Engineer: The target is an acetyltransferase from Cyanobacteriota, possibly just one domain. Its site is mostly helical, mixing charged and hydrophobic side chains, and the binder is an antibody Fv.

Target: MLDQQKRLCSPEEIEQAITELERYRERIVNDLFQSARRVDVPHKTAMANIGKNPEIMRIDAKIEALQAKQSQLR

Starting design: VH: EVQLVQSGAEVKKPGSSVKVSCKASGGWFPLDDISWVRQAPGQGLEWMGVIDLVLAKINYAQKFQGRVTITADESTSTAYMELSSLRSEDTAVYYCARREYRLYEDDFDYWGQGTLVTVSS VL: NFMLTQPHSVSESPGKTVTISCTRSSGSITLIFVQWYQQRPGSAPTTVIYENSKRPSGVPDRFSGSIDSSSNSASLTISGLKTEDEADYYCQSLDRKNNLLVFGGGTKLTVL

The two are predicted to dock like this:
Amino acid sequence: MLDQQKRLCSPEEIEQAITELERYRERIVNDLFQSARRVDVPHKTAMANIGKNPEIMRIDAKIEALQAKQSQLR
Amino acid sequence: EVQLVQSGAEVKKPGSSVKVSCKASGGWFPLDDISWVRQAPGQGLEWMGVIDLVLAKINYAQKFQGRVTITADESTSTAYMELSSLRSEDTAVYYCARREYRLYEDDFDYWGQGTLVTVSS
Amino acid sequence: NFMLTQPHSVSESPGKTVTISCTRSSGSITLIFVQWYQQRPGSAPTTVIYENSKRPSGVPDRFSGSIDSSSNSASLTISGLKTEDEADYYCQSLDRKNNLLVFGGGTKLTVL
């Protein structure tokens, strides 16, 4: 039985990780946007604030790194 | 299910070093970050640093910069924190903690059991 | 960088409601996610609230979290207070810079 605990190595594993991060990102964005609407923050300001959110920034950095790794394997 | 299992308690002399391990018994999920947090007796939680396995990046709290080294061995799913030049005020319980980025996470209870490090002369 | 400030202690009687505050020193509370951890004596912390207001599976619904932009704070509210709720409570978030974890100083909850 292979050690499934190791780093992402296959294109399929990388693609799945990117998909999971994209779904998580989408949920976070929706939650932040709904929170902003509850306190009557203008739409443009809410979108700018979402881009500054530390969770979103970390997710985007991980997606970018995984996409770069994916390109190297293709 | 993932559990974080840490190495056992240690008694150290001032000026020495300690290296605490943290094994992910169910293996890594590579999207996770591993943080190290300590708690001196009767005190609050103090963040020491983090390793990001995807970005291959380590960030240290400024207080510990130069004394702490965080590493990981992906083949054994084990993270390590080494603290050098130990002082009595470094006596604390040291925790590893894992942050999960999955969409449907129902349980955020990903702390190791803690490792007591006692620094005494 | 910012700090999270909590009261040192709070107390309340069984069956009542207690609220623990967590105030962000600079920048808006609406720009971060706040987690809440419960730590009983001798134990590792466990999550009772994540992402401001969400409960992990197994956490009773009498635990709730909220944020308030006017006071720039997050709150943990425990209703129907029980003696087993006596613990230390920590708020936590991320600083935008370099994935730094920020913890509040902790609040000792006493159930009288």

Analyst: All structures and binding outcomes here are predictions from modelled complexes, not measurements. H: and L: mark the binder's heavy and light chains, each numbered sequentially; target residues have no prefix.

Engineer: The first round puts arginine in place of H:Glu100, which has no stable target contact. Gain, loss or neutral?

Analyst: Neutral, as predicted binding goes, so the start remains the current lead. Arginine finds no partner either, which probably explains why reversing the charge matters little.

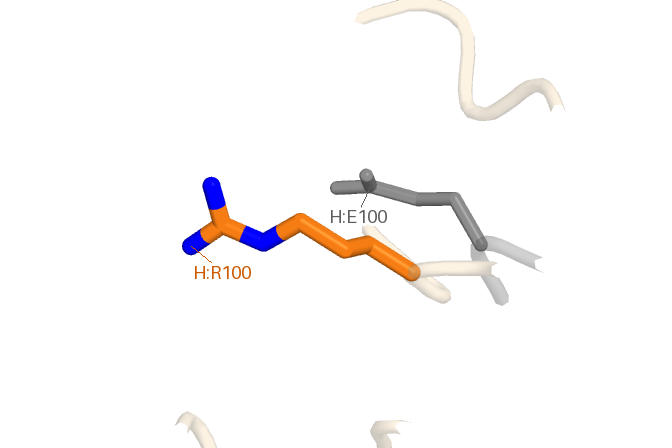
Arginine in place of H:Glu100, old side chain gray and new orange, with no target residue (blue in close-ups) near enough to draw. Here and below, any dashes link polar atoms that lie close in one sampled model; the text follows the consensus of the predictions, so the two can differ.

Engineer: Leucine in place of H:Arg102, which grazes Tyr24 and Arg27, and phenylalanine in place of L:Leu94, which rests against Pro54 and Arg58: good idea or bad?

Analyst: Bad; predicted binding drops. No reliable pose emerges. The ring may crowd the interface, but either replacement could be responsible.

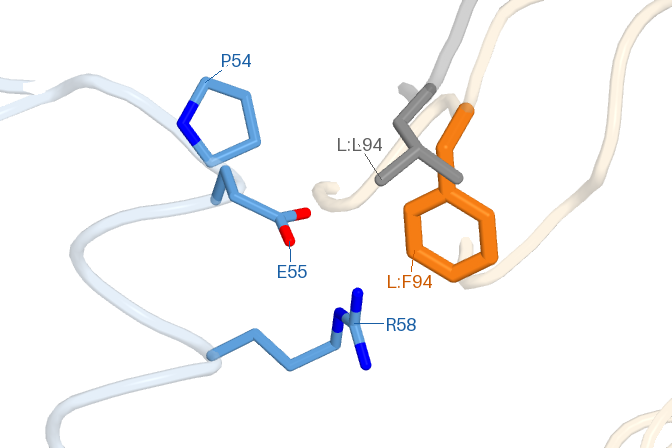
Phenylalanine in place of L:Leu94, beside Pro54, Glu55 and Arg58.

Engineer: Should I prioritize proline in place of H:Phe108, a CDR-H3 residue without lasting target contact?

Analyst: Yes, predicted binding rises, and this becomes the current lead. Proline also stays off the target, while L:Leu31 picks up Lys52. Its ring might stiffen the loop; the contacts explain little.

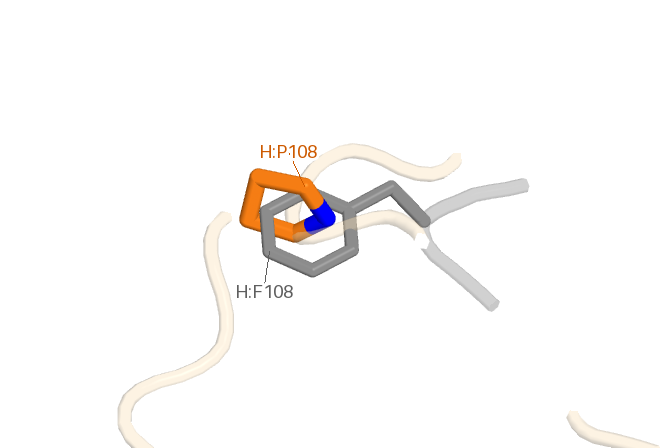
Proline in place of H:Phe108, with no target residue nearby.

Engineer: Histidine in place of H:Leu31, which touches Ala17 and Leu21, comes with methionine in place of L:Phe33, which lies against Ile28, Leu32 and Glu55. Should I avoid them?

Analyst: Yes, computed binding drops. Histidine keeps both contacts and hydrogen-bonds to Glu20 and, through its backbone, Lys62. Methionine only brushes Asp31, and the pose shifts. Lost aromatic packing is a plausible cause.

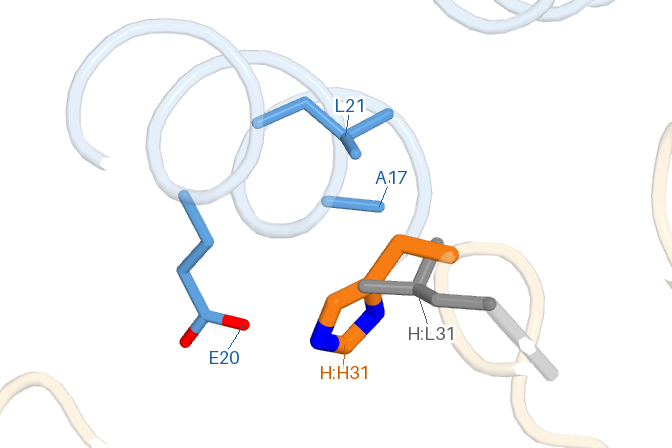
Histidine in place of H:Leu31, beside Ala17, Glu20 and Leu21.

Engineer: Next is glutamate in place of both H:Pro30, which contacts Arg7 and Leu8, and H:Leu55, which skims Ala61, Lys62 and Ala65. Is the interaction reinforced?

Analyst: Yes, in the prediction, and both join the current lead. H:Glu30 hydrogen-bonds to Leu8's backbone, H:Glu55 rests on Ala61, and neighboring CDR-H1 residues gain backbone hydrogen bonds to Gln5 and Lys6. Acids may suit these surroundings, with Arg7 and Lys62 nearby, though neither replacement earns sole credit.

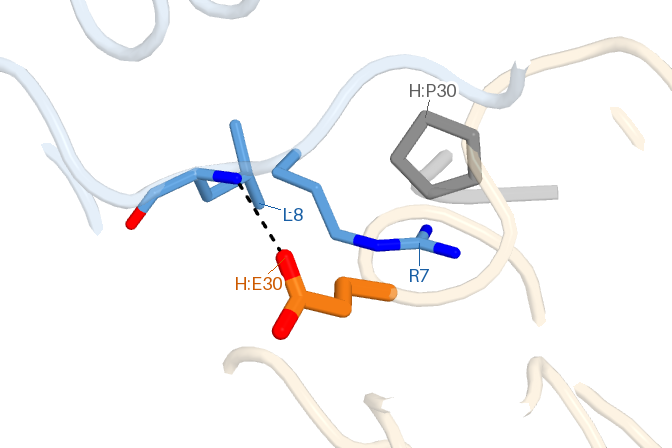
Glutamate in place of H:Pro30, beside Arg7 and Leu8.

Engineer: Tighter or looser with tyrosine in place of H:Gly27, whose backbone bonds to Lys6's, and leucine in place of H:Glu55, on Ala61?

Analyst: Much looser, by prediction. Tyrosine hardly reaches Gln4 and Lys6, leucine contacts Ala61 and Lys62, and the hydrogen bonds to Gln5 and Leu8 also disappear. A disturbed CDR-H1 and the missing charge could both contribute.

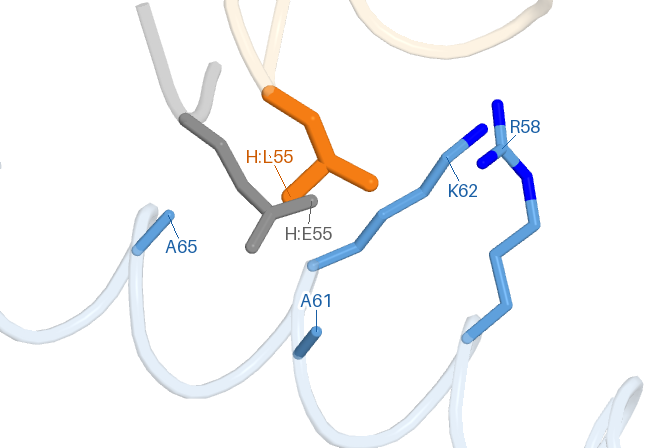
Leucine in place of H:Glu55, beside Arg58, Ala61, Lys62 and Ala65.

Engineer: Take aspartate in place of H:Arg99, salt-bridged to the target's Glu55, with valine in place of L:Arg96, which touches Met57. Gain, loss or neutral?

Analyst: A predicted loss. Aspartate pairs with Arg58 but sits near the like-charged Glu55, and H:Leu103 leaves Arg23 and Arg27. Valine covers Pro54 and Met57. Trading attraction for repulsion may outweigh the new contacts.

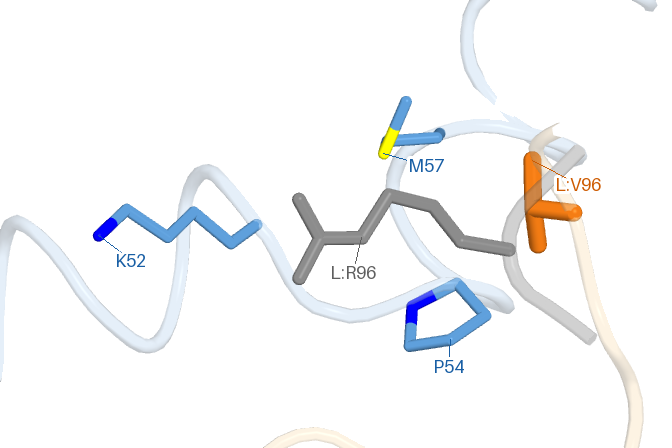
Valine in place of L:Arg96, beside Lys52, Pro54 and Met57.

Engineer: What about tryptophan in place of L:Glu51, which pairs with Arg27 but lies near Asp31? Good idea or bad?

Analyst: Neither, really; modelled binding holds steady, and the current lead keeps glutamate. Tryptophan spreads over Tyr24, Arg27, Ile28 and Asp31, perhaps offsetting the lost salt bridge.

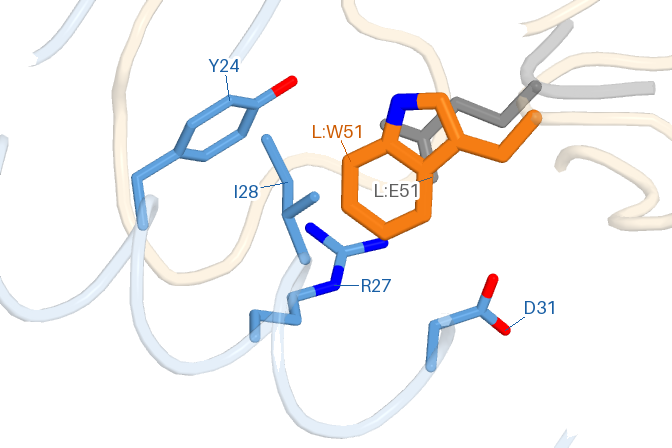
Tryptophan in place of L:Glu51, beside Tyr24, Arg27, Ile28 and Asp31.

Engineer: This round has phenylalanine in place of H:Trp28, which spans Lys6, Gln16, Ala17 and Glu20, and aspartate in place of L:Leu31, on Asn49. Worth prioritizing?

Analyst: No, expected binding falls. Phenylalanine trades Glu20 for Leu8, while aspartate leaves Asn49 and only skirts Lys52, Asn53 and Pro54. Both smaller side chains may fill their spaces less well.

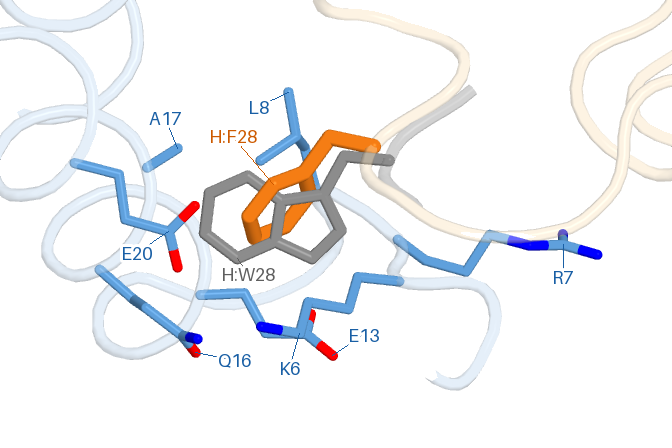
Phenylalanine in place of H:Trp28, with Lys6, Leu8, Gln16, Ala17 and Glu20.

Engineer: Should I avoid asparagine in place of H:Tyr101, nestled among Leu21, Tyr24, Ile59 and Lys62, plus leucine in place of L:Phe33, on Ile28, Leu32 and Glu55?

Analyst: Yes, predicted binding weakens. Asparagine hydrogen-bonds to Arg58 but loses Tyr24 and Ile59, and leucine loses Ile28. The rings probably cover these hydrophobic patches better, though their effects aren't separated.

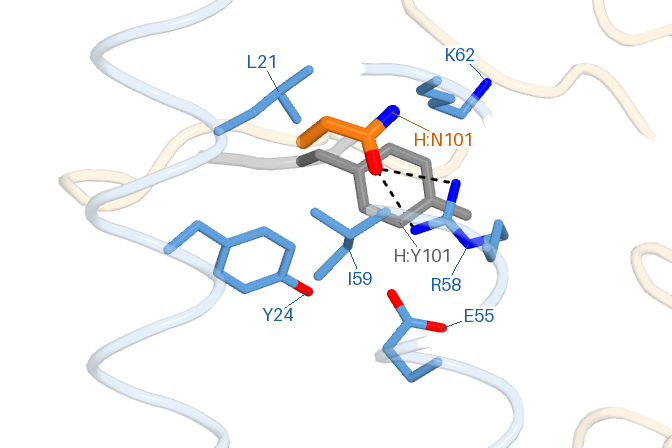
Asparagine in place of H:Tyr101, with Leu21, Tyr24, Arg58, Ile59 and Lys62.

Engineer: Is the interaction likely reinforced by threonine in place of H:Gly27, backbone-bonded to Lys6, and alanine in place of H:Asp32, which grazes Lys62?

Analyst: Yes, it is predicted to strengthen, and both enter the current lead. Threonine has no persistent contact, alanine still grazes Lys62, and L:Asn99 gains a hydrogen bond to Arg58. The Lys6 bond thus seems dispensable, but the local contacts don't explain the gain.

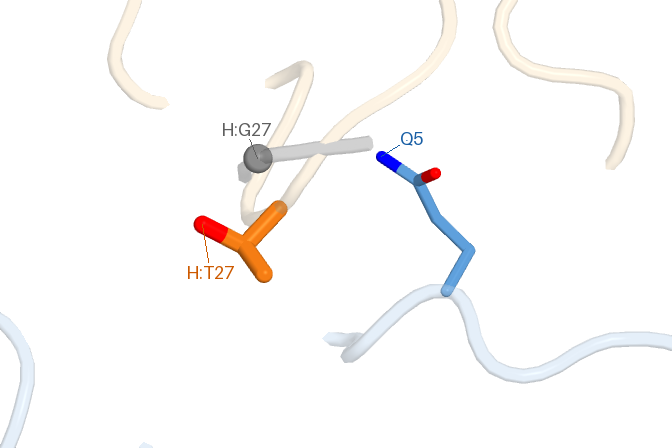
Threonine in place of H:Gly27, beside Gln5.

Engineer: Now threonine in place of H:Leu31, which touches Leu8 and Ala17 and backbone-bonds to Lys62, with asparagine in place of L:Leu31, on Asn49. Tighter or looser?

Analyst: Far looser in the prediction, with no dependable pose to inspect. Polar side chains may sacrifice the packing of one or both leucines.

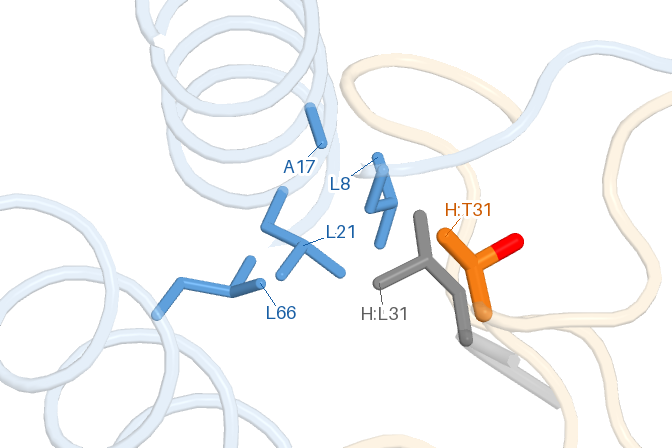
Threonine in place of H:Leu31, overlaid on the earlier pose beside Leu8, Ala17, Leu21 and Leu66.

Engineer: How would you label valine in place of H:Glu55, on Ala61, with aspartate in place of L:Leu31, on Asn49?

Analyst: A large predicted loss, and the pose is too uncertain to read contacts. Every polar replacement of L:Leu31 so far accompanies a decline, suggesting its hydrophobic surface matters, but each comes with another change.

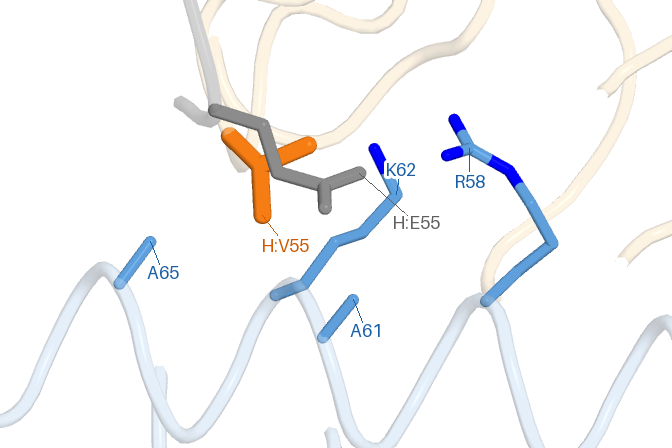
Valine in place of H:Glu55, overlaid on the earlier pose beside Arg58, Ala61, Lys62 and Ala65.

Engineer: And valine in place of H:Glu55, on Ala61, with serine in place of H:Arg99, which pairs with the target's Glu55? Good idea or bad?

Analyst: Bad; computed affinity falls. Valine contacts Ala61 and Lys62, while serine loses the salt bridge and scarcely reaches Arg58. Poorer charge matching at either position could explain it.

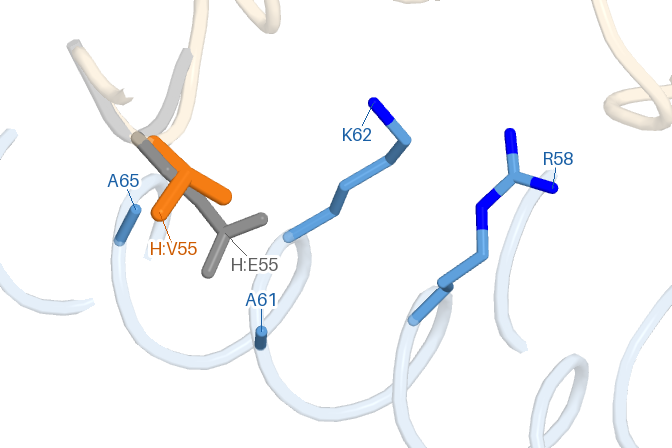
Valine in place of H:Glu55, beside Arg58, Ala61, Lys62 and Ala65.

Engineer: Should I prioritize tyrosine in place of H:Asp33, which forms salt bridges with Arg58 and Lys62?

Analyst: No, predicted binding falls sharply, leaving no trustworthy pose. This replacement acts alone, and a bulky neutral ring probably cannot substitute for a small acid between two positive charges.

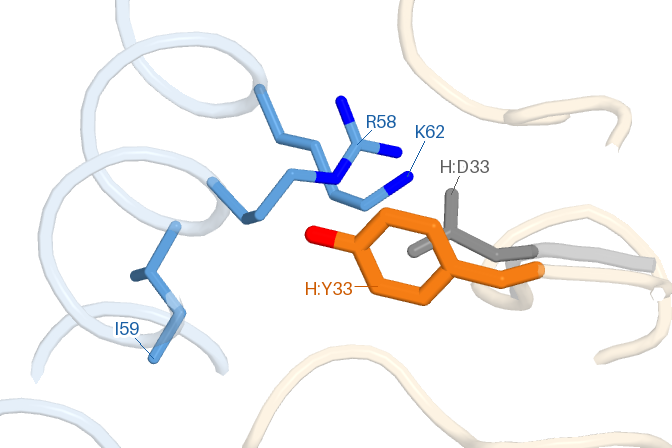
Tyrosine in place of H:Asp33, overlaid on the earlier pose beside Arg58, Ile59 and Lys62.

Engineer: Which design comes out best overall?

Analyst: The one carrying H:Thr27, H:Glu30, H:Ala32, H:Glu55 and H:Pro108. It is predicted to bind far better than the start, with a confidently modelled interface.

Final design: VH: EVQLVQSGAEVKKPGSSVKVSCKASGTWFELADISWVRQAPGQGLEWMGVIDLVEAKINYAQKFQGRVTITADESTSTAYMELSSLRSEDTAVYYCARREYRLYEDDPDYWGQGTLVTVSS VL: NFMLTQPHSVSESPGKTVTISCTRSSGSITLIFVQWYQQRPGSAPTTVIYENSKRPSGVPDRFSGSIDSSSNSASLTISGLKTEDEADYYCQSLDRKNNLLVFGGGTKLTVL

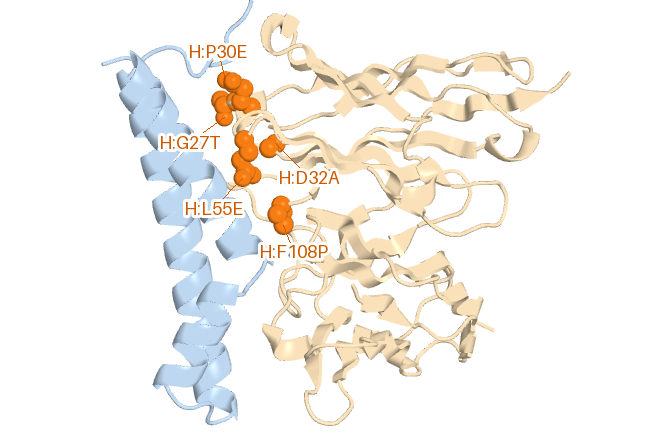
The whole final complex, target pale blue and binder pale orange, with side chains that differ from the start as orange spheres.

Engineer: So what does this target want from a binder?

Analyst: The predictions favor acids facing Arg58 and Lys62: most clearly H:Asp33, alongside the unvaried H:Asp52. They also favor positive H:Arg99 opposite the target's Glu55, aromatic packing from H:Trp28, H:Tyr101 and L:Phe33, and hydrophobic H:Leu31 and L:Leu31, although that evidence comes from paired replacements.

Around these, they prefer H:Glu30 with H:Glu55, H:Thr27 with H:Ala32, and H:Pro108, while H:Glu100 tolerates arginine and L:Glu51 tolerates tryptophan. They argue against removing the central salt bridges, shrinking the contacting rings or making those leucines polar, even where a new hydrogen bond appears in exchange.